Redesigning a nanobody against a DUF6941 family protein

The target is a DUF6941 family protein from Bacillales: MNSQLLCCDNIEFNKQESYHVLGRVINRLDISTMPKVIEFYVLIKLFDIEPNKTYEVELQLKDSEERLFSYTEKIILYNRRMPEQVQGVDFSTPMKAVITKCGNYNVELFIDGKIATSYPIYVCN

The starting nanobody, numbered sequentially along its chain, is: QVQLVESGGGLVQAGGSLRLSCAASGSSISDYIMGWYRQAPGKQRELVAVIDTDGDTEYADSVEGRSTISSDNAKNTVYLQLSSLKPEDTAVYYCNAILPLGGQNYGGKGYWGQGTQVTVSS

Every structure and binding effect described here is a computational prediction, not a measurement.

Round 1 makes Ile98→Leu/Gly102→Asp in the nanobody's CDR3, and the pair is predicted to be neutral. Leu98 lies against the target's Ile76 and Tyr78 just as isoleucine does, while Asp102, like glycine, only grazes target Phe13. A few contacts appear elsewhere, including a salt bridge from binder Asp52 to target Arg80, but bring no clear advantage. The starting design stays.

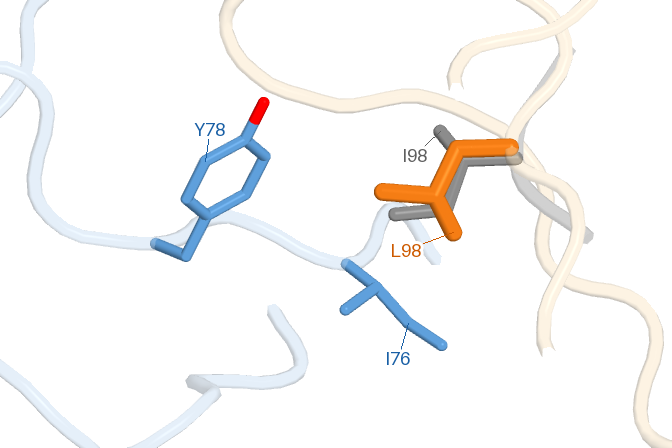
Ile98→Leu beside target Ile76 and Tyr78, with the old side chain in gray, the new one in orange and target residues in blue. Only one of the repeated predictions is pictured each time, with dashes for its possible hydrogen bonds; only those that persist from model to model count as bonds in the text.

Round 2 tries Tyr106→Arg in CDR3, which is predicted to boost binding. The tyrosine touches target Phe13, Tyr78, Arg80, Val89, Asp90 and Phe91, and hydrogen-bonds to His20 and the Asp90 backbone. Arginine keeps only Phe13, Arg80 and Val89, and brings its positive charge near target Arg81. Elsewhere, binder Ile33 gains contact with target Tyr78, and binder Gln44 loses its hydrogen bond to target Lys53. These contacts do not readily explain the gain. Arg106 is carried forward.

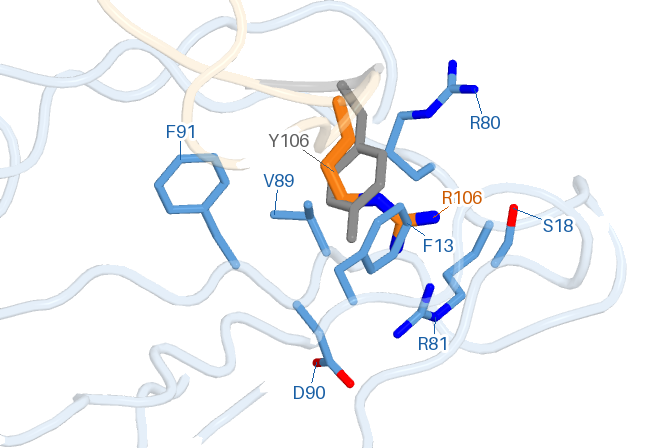
Tyr106→Arg among target Phe13, Arg80, Arg81, Val89, Asp90 and Phe91.

In round 3, the CDR3 pair Leu101→Phe/Gly107→Asn is predicted to diminish binding sharply. Beforehand, Leu101 rests on target Ile75 and Phe91, and Gly107 skims Phe91 and the stretch from Ile75 to Tyr78. The variant cannot be placed reliably on the target, so its contacts are unknown. Both mutations add bulk and may crowd the loop, but their effects cannot be separated. Both are dropped.

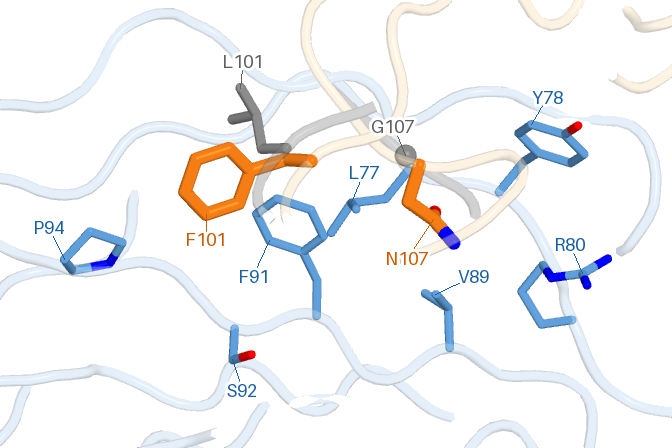
Leu101→Phe/Gly107→Asn with target Leu77, Tyr78, Val89, Phe91 and Pro94.

Round 4 tests Gly103→Asn, also in CDR3, and predicted binding is essentially unchanged. Glycine brushes target Phe13 and Lys15, whereas asparagine hydrogen-bonds to the Phe13 backbone and leans on Lys15. Meanwhile binder Ile33 loses target Tyr78, and binder Leu101 trades Ile75 for Thr93, so gains and losses may cancel. Gly103 stays.

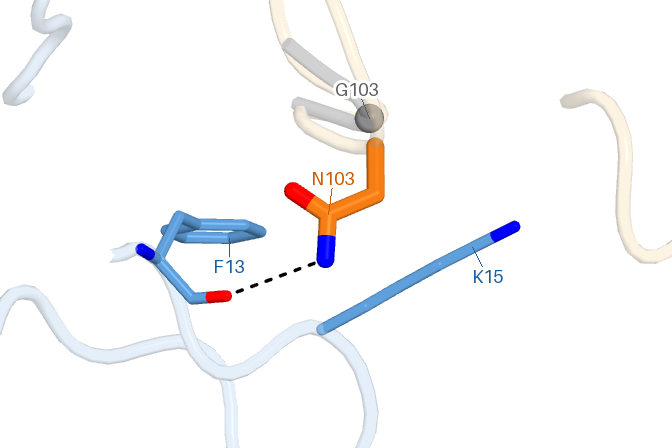
Gly103→Asn next to target Phe13 and Lys15.

With Gly102→Tyr in round 5, the nanobody is predicted to bind better. Glycine at this CDR3 position hardly reaches target Phe13, but tyrosine settles against Phe91, Thr93 and Pro94. Aromatic rings pair well with phenylalanine and proline, so covering this largely nonpolar patch is a plausible source of the gain. Neighboring binder Leu101 gives up Phe91 and now touches target Glu73. The variant becomes the best design so far.

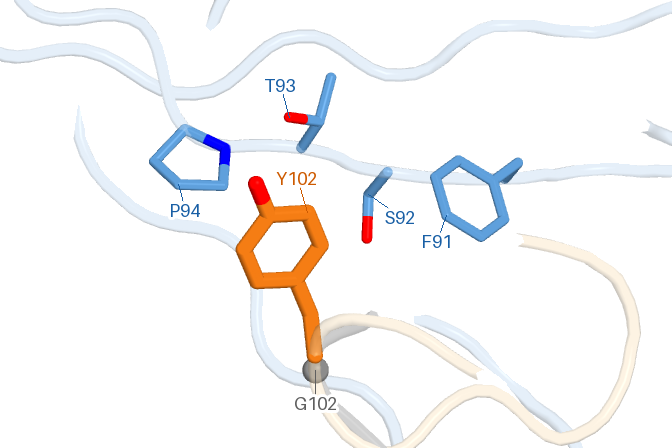
Gly102→Tyr with target Phe91, Ser92, Thr93 and Pro94.

Round 6 returns to Ile98→Leu, this time alone, and it is predicted to be neutral. Either side chain meets target Ile76 and Tyr78, suggesting that this spot accepts a medium aliphatic residue with either branching pattern. Binder Ile33, Leu101 and Arg106 lose some contact with the target, at no evident cost. Ile98 is retained.

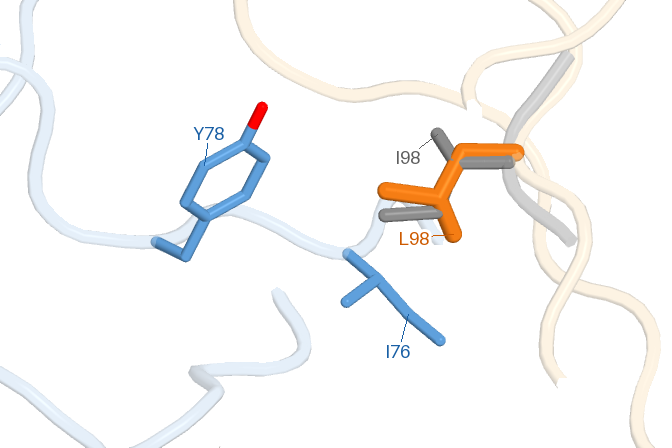
Ile98→Leu against target Ile76 and Tyr78.

Round 7 introduces Gly110→Arg late in CDR3, and the variant is predicted to bind far worse. Gly110 makes only glancing contact with target Ile76, and with arginine no dependable complex emerges. A glycine with little contact can still matter: it may leave needed room, or allow a backbone shape that other residues resist. The mutation is discarded.

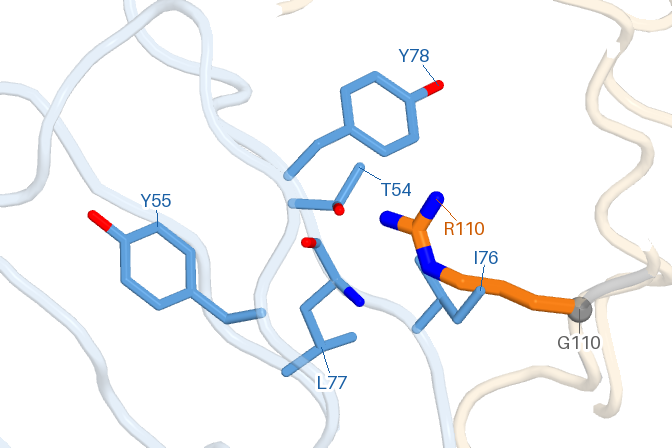
Gly110→Arg overlaid on the earlier design's pose, near target Thr54, Tyr55, Ile76, Leu77 and Tyr78.

Gly108→Thr, in round 8, is predicted to be strongly deleterious. This CDR3 glycine forms a backbone-to-backbone hydrogen bond with Ile76, which lies in a target strand. The threonine variant has no trustworthy binding geometry. Such a bond needs the two main chains close together, and a branched side chain could obstruct that approach. Gly108 stays.

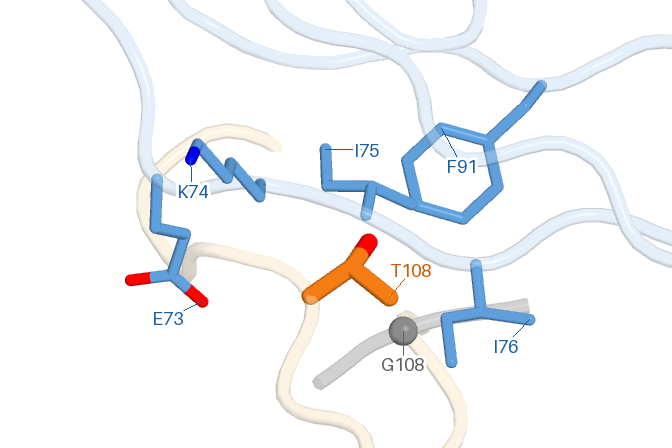
Gly108→Thr set on the earlier design's pose, with target Glu73, Lys74, Ile75, Ile76 and Phe91.

Round 9 makes Gly103→Tyr, which is predicted to diminish binding. Despite its size, tyrosine does no more than glycine to engage target Phe13 and Lys15. Binder Asn105 gains a backbone hydrogen bond to target Arg80, but Glu58 in CDR2 loses its salt bridge to that arginine. The ring seems to disturb the interface without finding a surface to cover, and it is not kept.

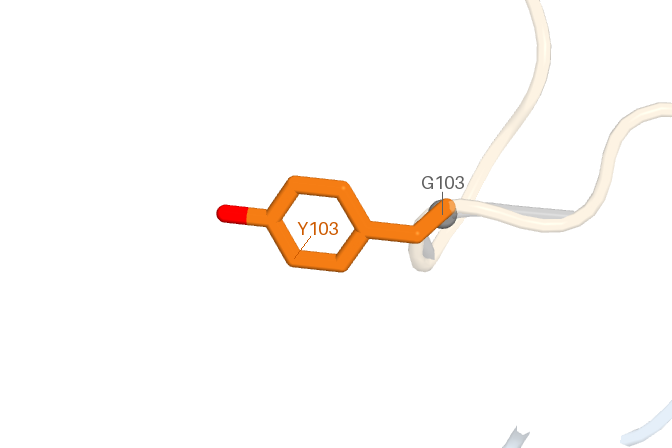
Gly103→Tyr, with no target residue near enough to be drawn.

Round 10 combines Val50→Gln/Tyr102→Val, in CDR2 and CDR3 respectively, and the design is predicted to bind much worse. Gln50 keeps valine's contact with target Tyr78, but Val102 has no lasting contact in place of tyrosine's hold on Phe91, Thr93 and Pro94. Binder Leu101 moves back from Glu73 to Phe91, and binder Asp52 and Glu58 lose their salt bridges to target Arg80. Removing the ring probably contributes, consistent with round 5, though Gln50 may share the blame. Neither mutation is adopted.

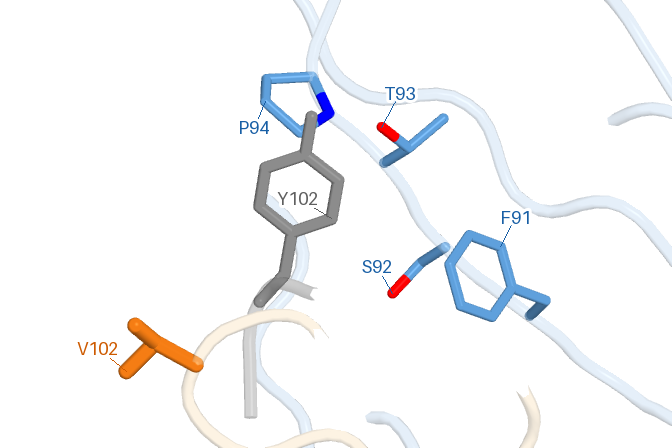
Tyr102→Val beside target Phe91, Ser92, Thr93 and Pro94.

In round 11, Leu101→His/Gly108→Leu is predicted to diminish binding severely. The original residues supply a contact with target Glu73 and the backbone bond to Ile76, and the variant's placement is too uncertain to tell what replaces them. Losing Gly108 could be enough, given round 8, but the histidine's own effect is unknown. The pair is rejected.

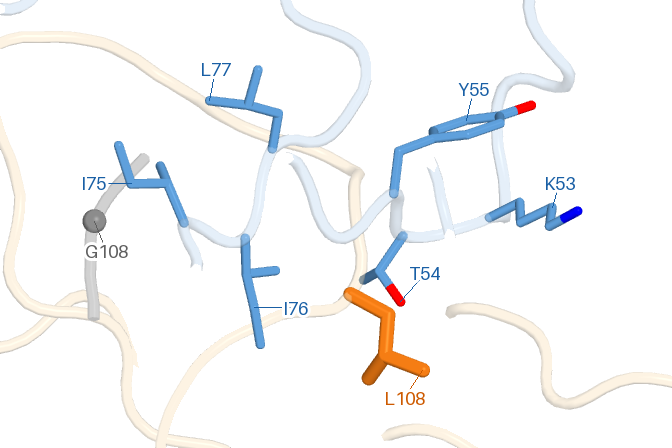
Gly108→Leu superimposed on the earlier design's pose, among target Lys53, Thr54, Tyr55, Ile75, Ile76 and Leu77.

Round 12 tries Gly108→Ser, and this too is predicted to be highly deleterious. Where glycine bonds to the backbone of target Ile76, serine yields no reliable model of the complex. Serine is small and unbranched, so threonine's branching is unlikely to be the whole problem. The position appears to need glycine's flexibility or its lack of a side chain, and glycine remains.

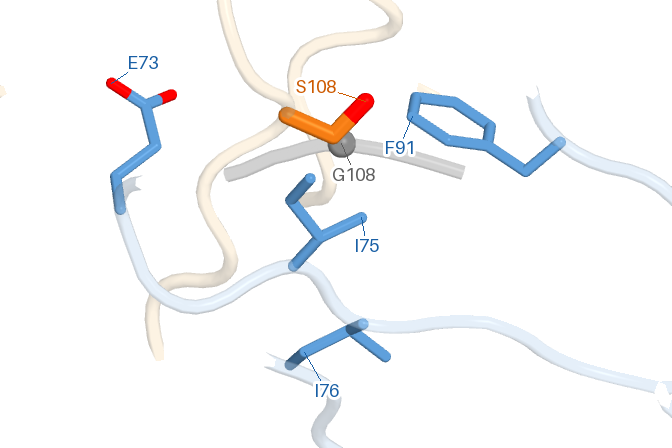
Gly108→Ser placed on the earlier design's pose, with target Glu73, Ile75, Ile76 and Phe91.

Round 13 pairs Gly108→Asp/Gly110→Asp, giving a variant predicted to bind far worse. Both glycines sit by target Ile76, and no convincing bound arrangement is found without them. Charged groups beside a hydrophobic residue may be costly, but uncharged replacements at 108 fare badly too, so losing glycine may be explanation enough. Both glycines stay.

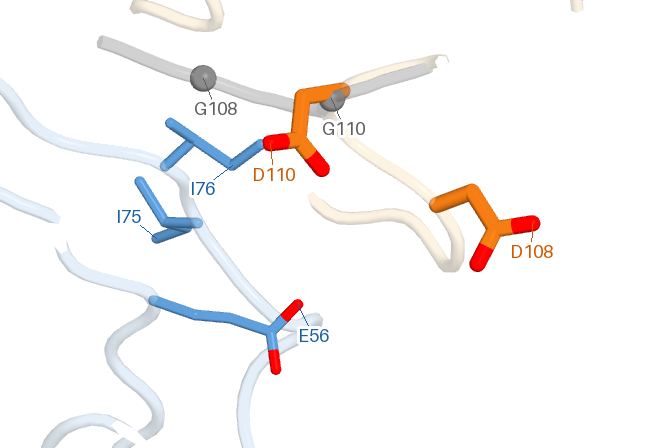
Gly108→Asp/Gly110→Asp mapped onto the earlier design's pose, near target Glu56, Ile75 and Ile76.

The CDR3 mutations of round 14, Gln104→Arg/Arg106→Ile, are predicted to diminish binding greatly. Gln104 lies against target Phe13, Phe91 and Ser92, and hydrogen-bonds to Ser92 through both its side chain and its backbone. Arg104 preserves most of this and adds a bond to the backbone of target Ile11. Ile106 keeps Phe13 and Arg80, swaps Val89 for Phe91, and removes the like charge near Arg81. Farther off, binder Val50 loses target Tyr78, and binder Asp52 loses its salt bridge to Arg80. The local contacts do not account for so large a drop, and the pair is set aside.

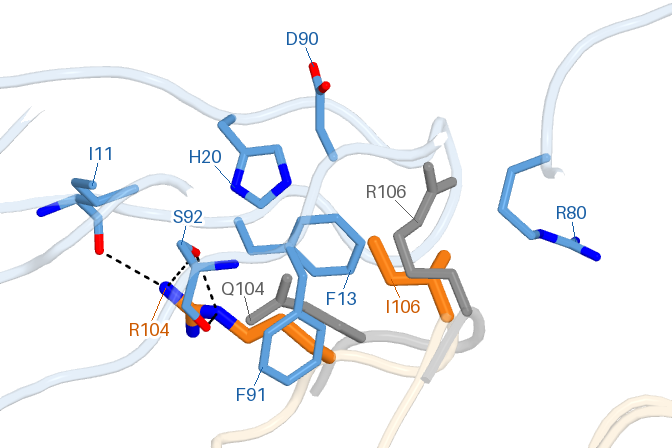
Gln104→Arg/Arg106→Ile among target Ile11, Phe13, His20, Arg80, Phe91 and Ser92.

Round 15 brings Asn105→Asp/Lys109→Arg to CDR3, and together they are predicted to be beneficial. Asn105 only brushes target Phe13, Lys15 and Arg80, while Asp105 rests against Lys15, an opposite charge, though without a salt bridge. Lys109, salt-bridged to target Glu73 in the starting design, merely touches it by this stage, and Arg109 restores the bridge. Better charge pairing may outweigh the contacts that binder Val50, Asp52 and Trp112 lose, but neither mutation can be credited alone. Both enter the best design so far.

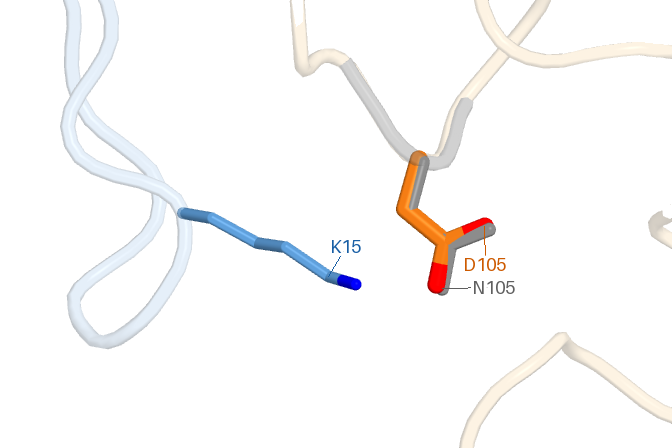
Asn105→Asp next to target Lys15.

In round 16, Ile33→Val/Leu101→Tyr is predicted to be strongly deleterious. In CDR1, the shorter Val33 nearly loses isoleucine's contact with target Tyr78. Tyr101 hydrogen-bonds to target Glu73, which leucine simply touches, and extends to Ile75 and Phe91. Several contacts form elsewhere, including a salt bridge from binder Asp105 to target Lys15. However, binder Tyr102 loses Phe91, Gln104 lies less closely against Ser92, and Arg106 loses Phe13. The new ring may displace its neighbors, though Val33 could also contribute. Neither is kept.

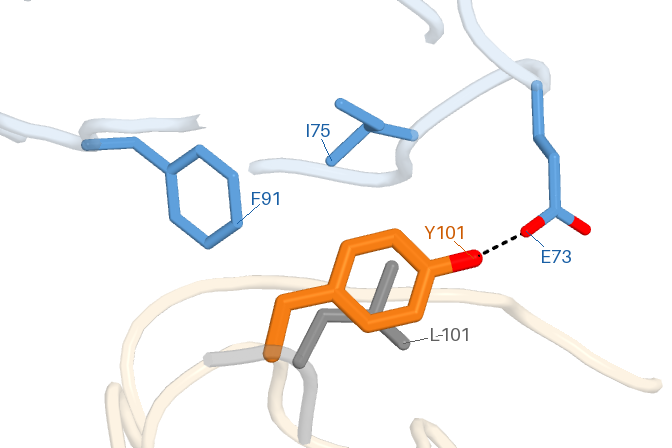
Leu101→Tyr with target Glu73, Ile75 and Phe91.

Round 17 tests Gly110→Phe, and the nanobody is predicted to bind much worse. Glycine's light touch on target Ile76 gives way to a complex too uncertain to interpret. Since a hydrophobic ring fares as poorly as arginine, space or backbone shape probably matters more here than charge. Gly110 is retained.

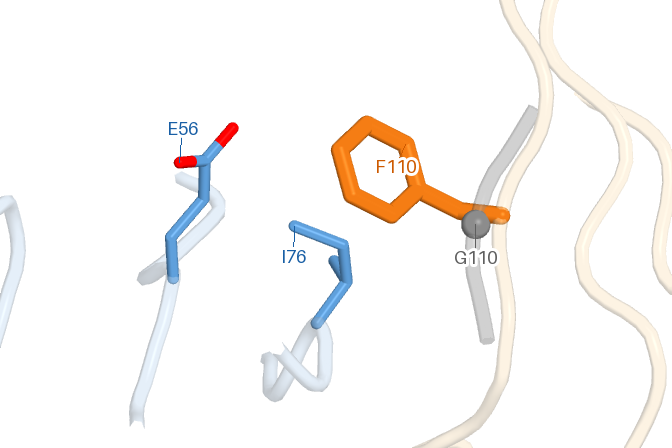
Gly110→Phe overlaid on the earlier design's pose, near target Glu56 and Ile76.

Round 18 makes Leu101→Phe alone, which is predicted to diminish binding sharply. Phenylalanine keeps leucine's contact with target Glu73 and adds Ile75 and Phe91, but binder Tyr102 again loses Phe91. This echoes round 16 and suggests that a ring at 101 competes with Tyr102 for the same surface, so its extra contacts come at a price. Leu101 stays.

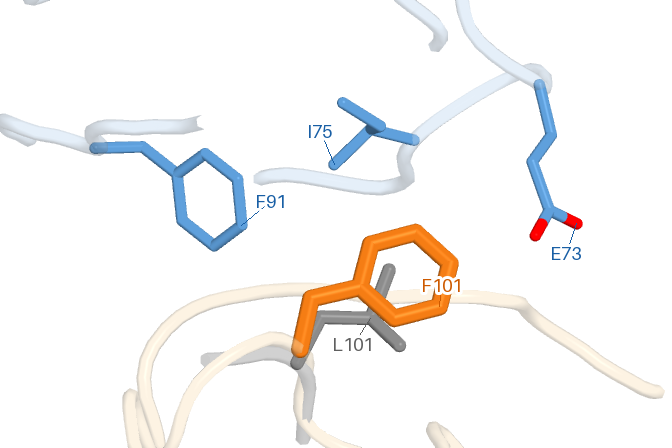
Leu101→Phe against target Glu73, Ile75 and Phe91.

The best design overall comes from round 15 and carries Gly102→Tyr/Asn105→Asp/Tyr106→Arg/Lys109→Arg. It is predicted to bind far better than the starting nanobody, and its interface is modelled with confidence. Its sequence is: QVQLVESGGGLVQAGGSLRLSCAASGSSISDYIMGWYRQAPGKQRELVAVIDTDGDTEYADSVEGRSTISSDNAKNTVYLQLSSLKPEDTAVYYCNAILPLYGQDRGGRGYWGQGTQVTVSS

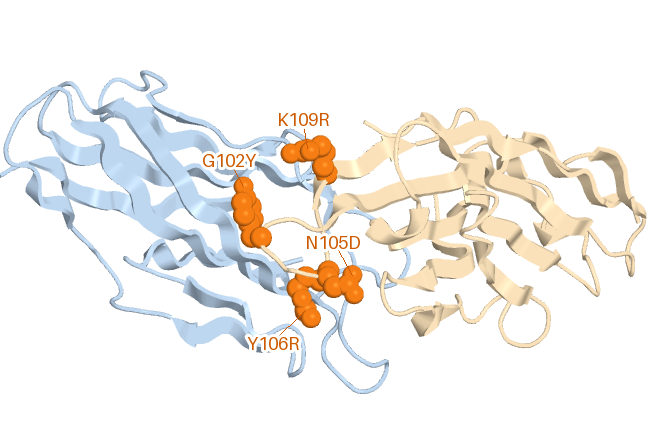
The whole final complex, with the target in pale blue, the binder in pale orange and the side chains that differ from the start as orange spheres.

Against this target, the predictions favor an interface carried mainly by CDR3. They favor glycine at binder position 108, bonded to the backbone of target Ile76, and at nearby 110. Position 98 takes isoleucine or leucine against Ile76 and Tyr78. Tyrosine at 102 covers target Phe91, Thr93 and Pro94, with leucine beside it at 101. Gln104 hydrogen-bonds to target Ser92, and arginine is preferred to tyrosine at 106, where it lies against Phe13, Arg80 and Val89 and, in the final model, hydrogen-bonds to Ser18. Asp105 and Arg109 are favored as a pair, facing the opposite charges of target Lys15 and Glu73.

Outside CDR3, the favored design keeps binder Ile33 on target Tyr78 and binder Glu58 salt-bridged to Arg80. Framework residues Tyr37, Gln44 and Leu47, never varied here, meet the target loop at Thr54, Lys53 and Asn52 respectively.

The predictions argue against replacing Gly108 or Gly110, putting an aromatic ring at 101, or placing tyrosine at 103. Added bulk is favored where it covers an available patch, as at 102, and not where it appears to crowd the backbone or displace a neighbor.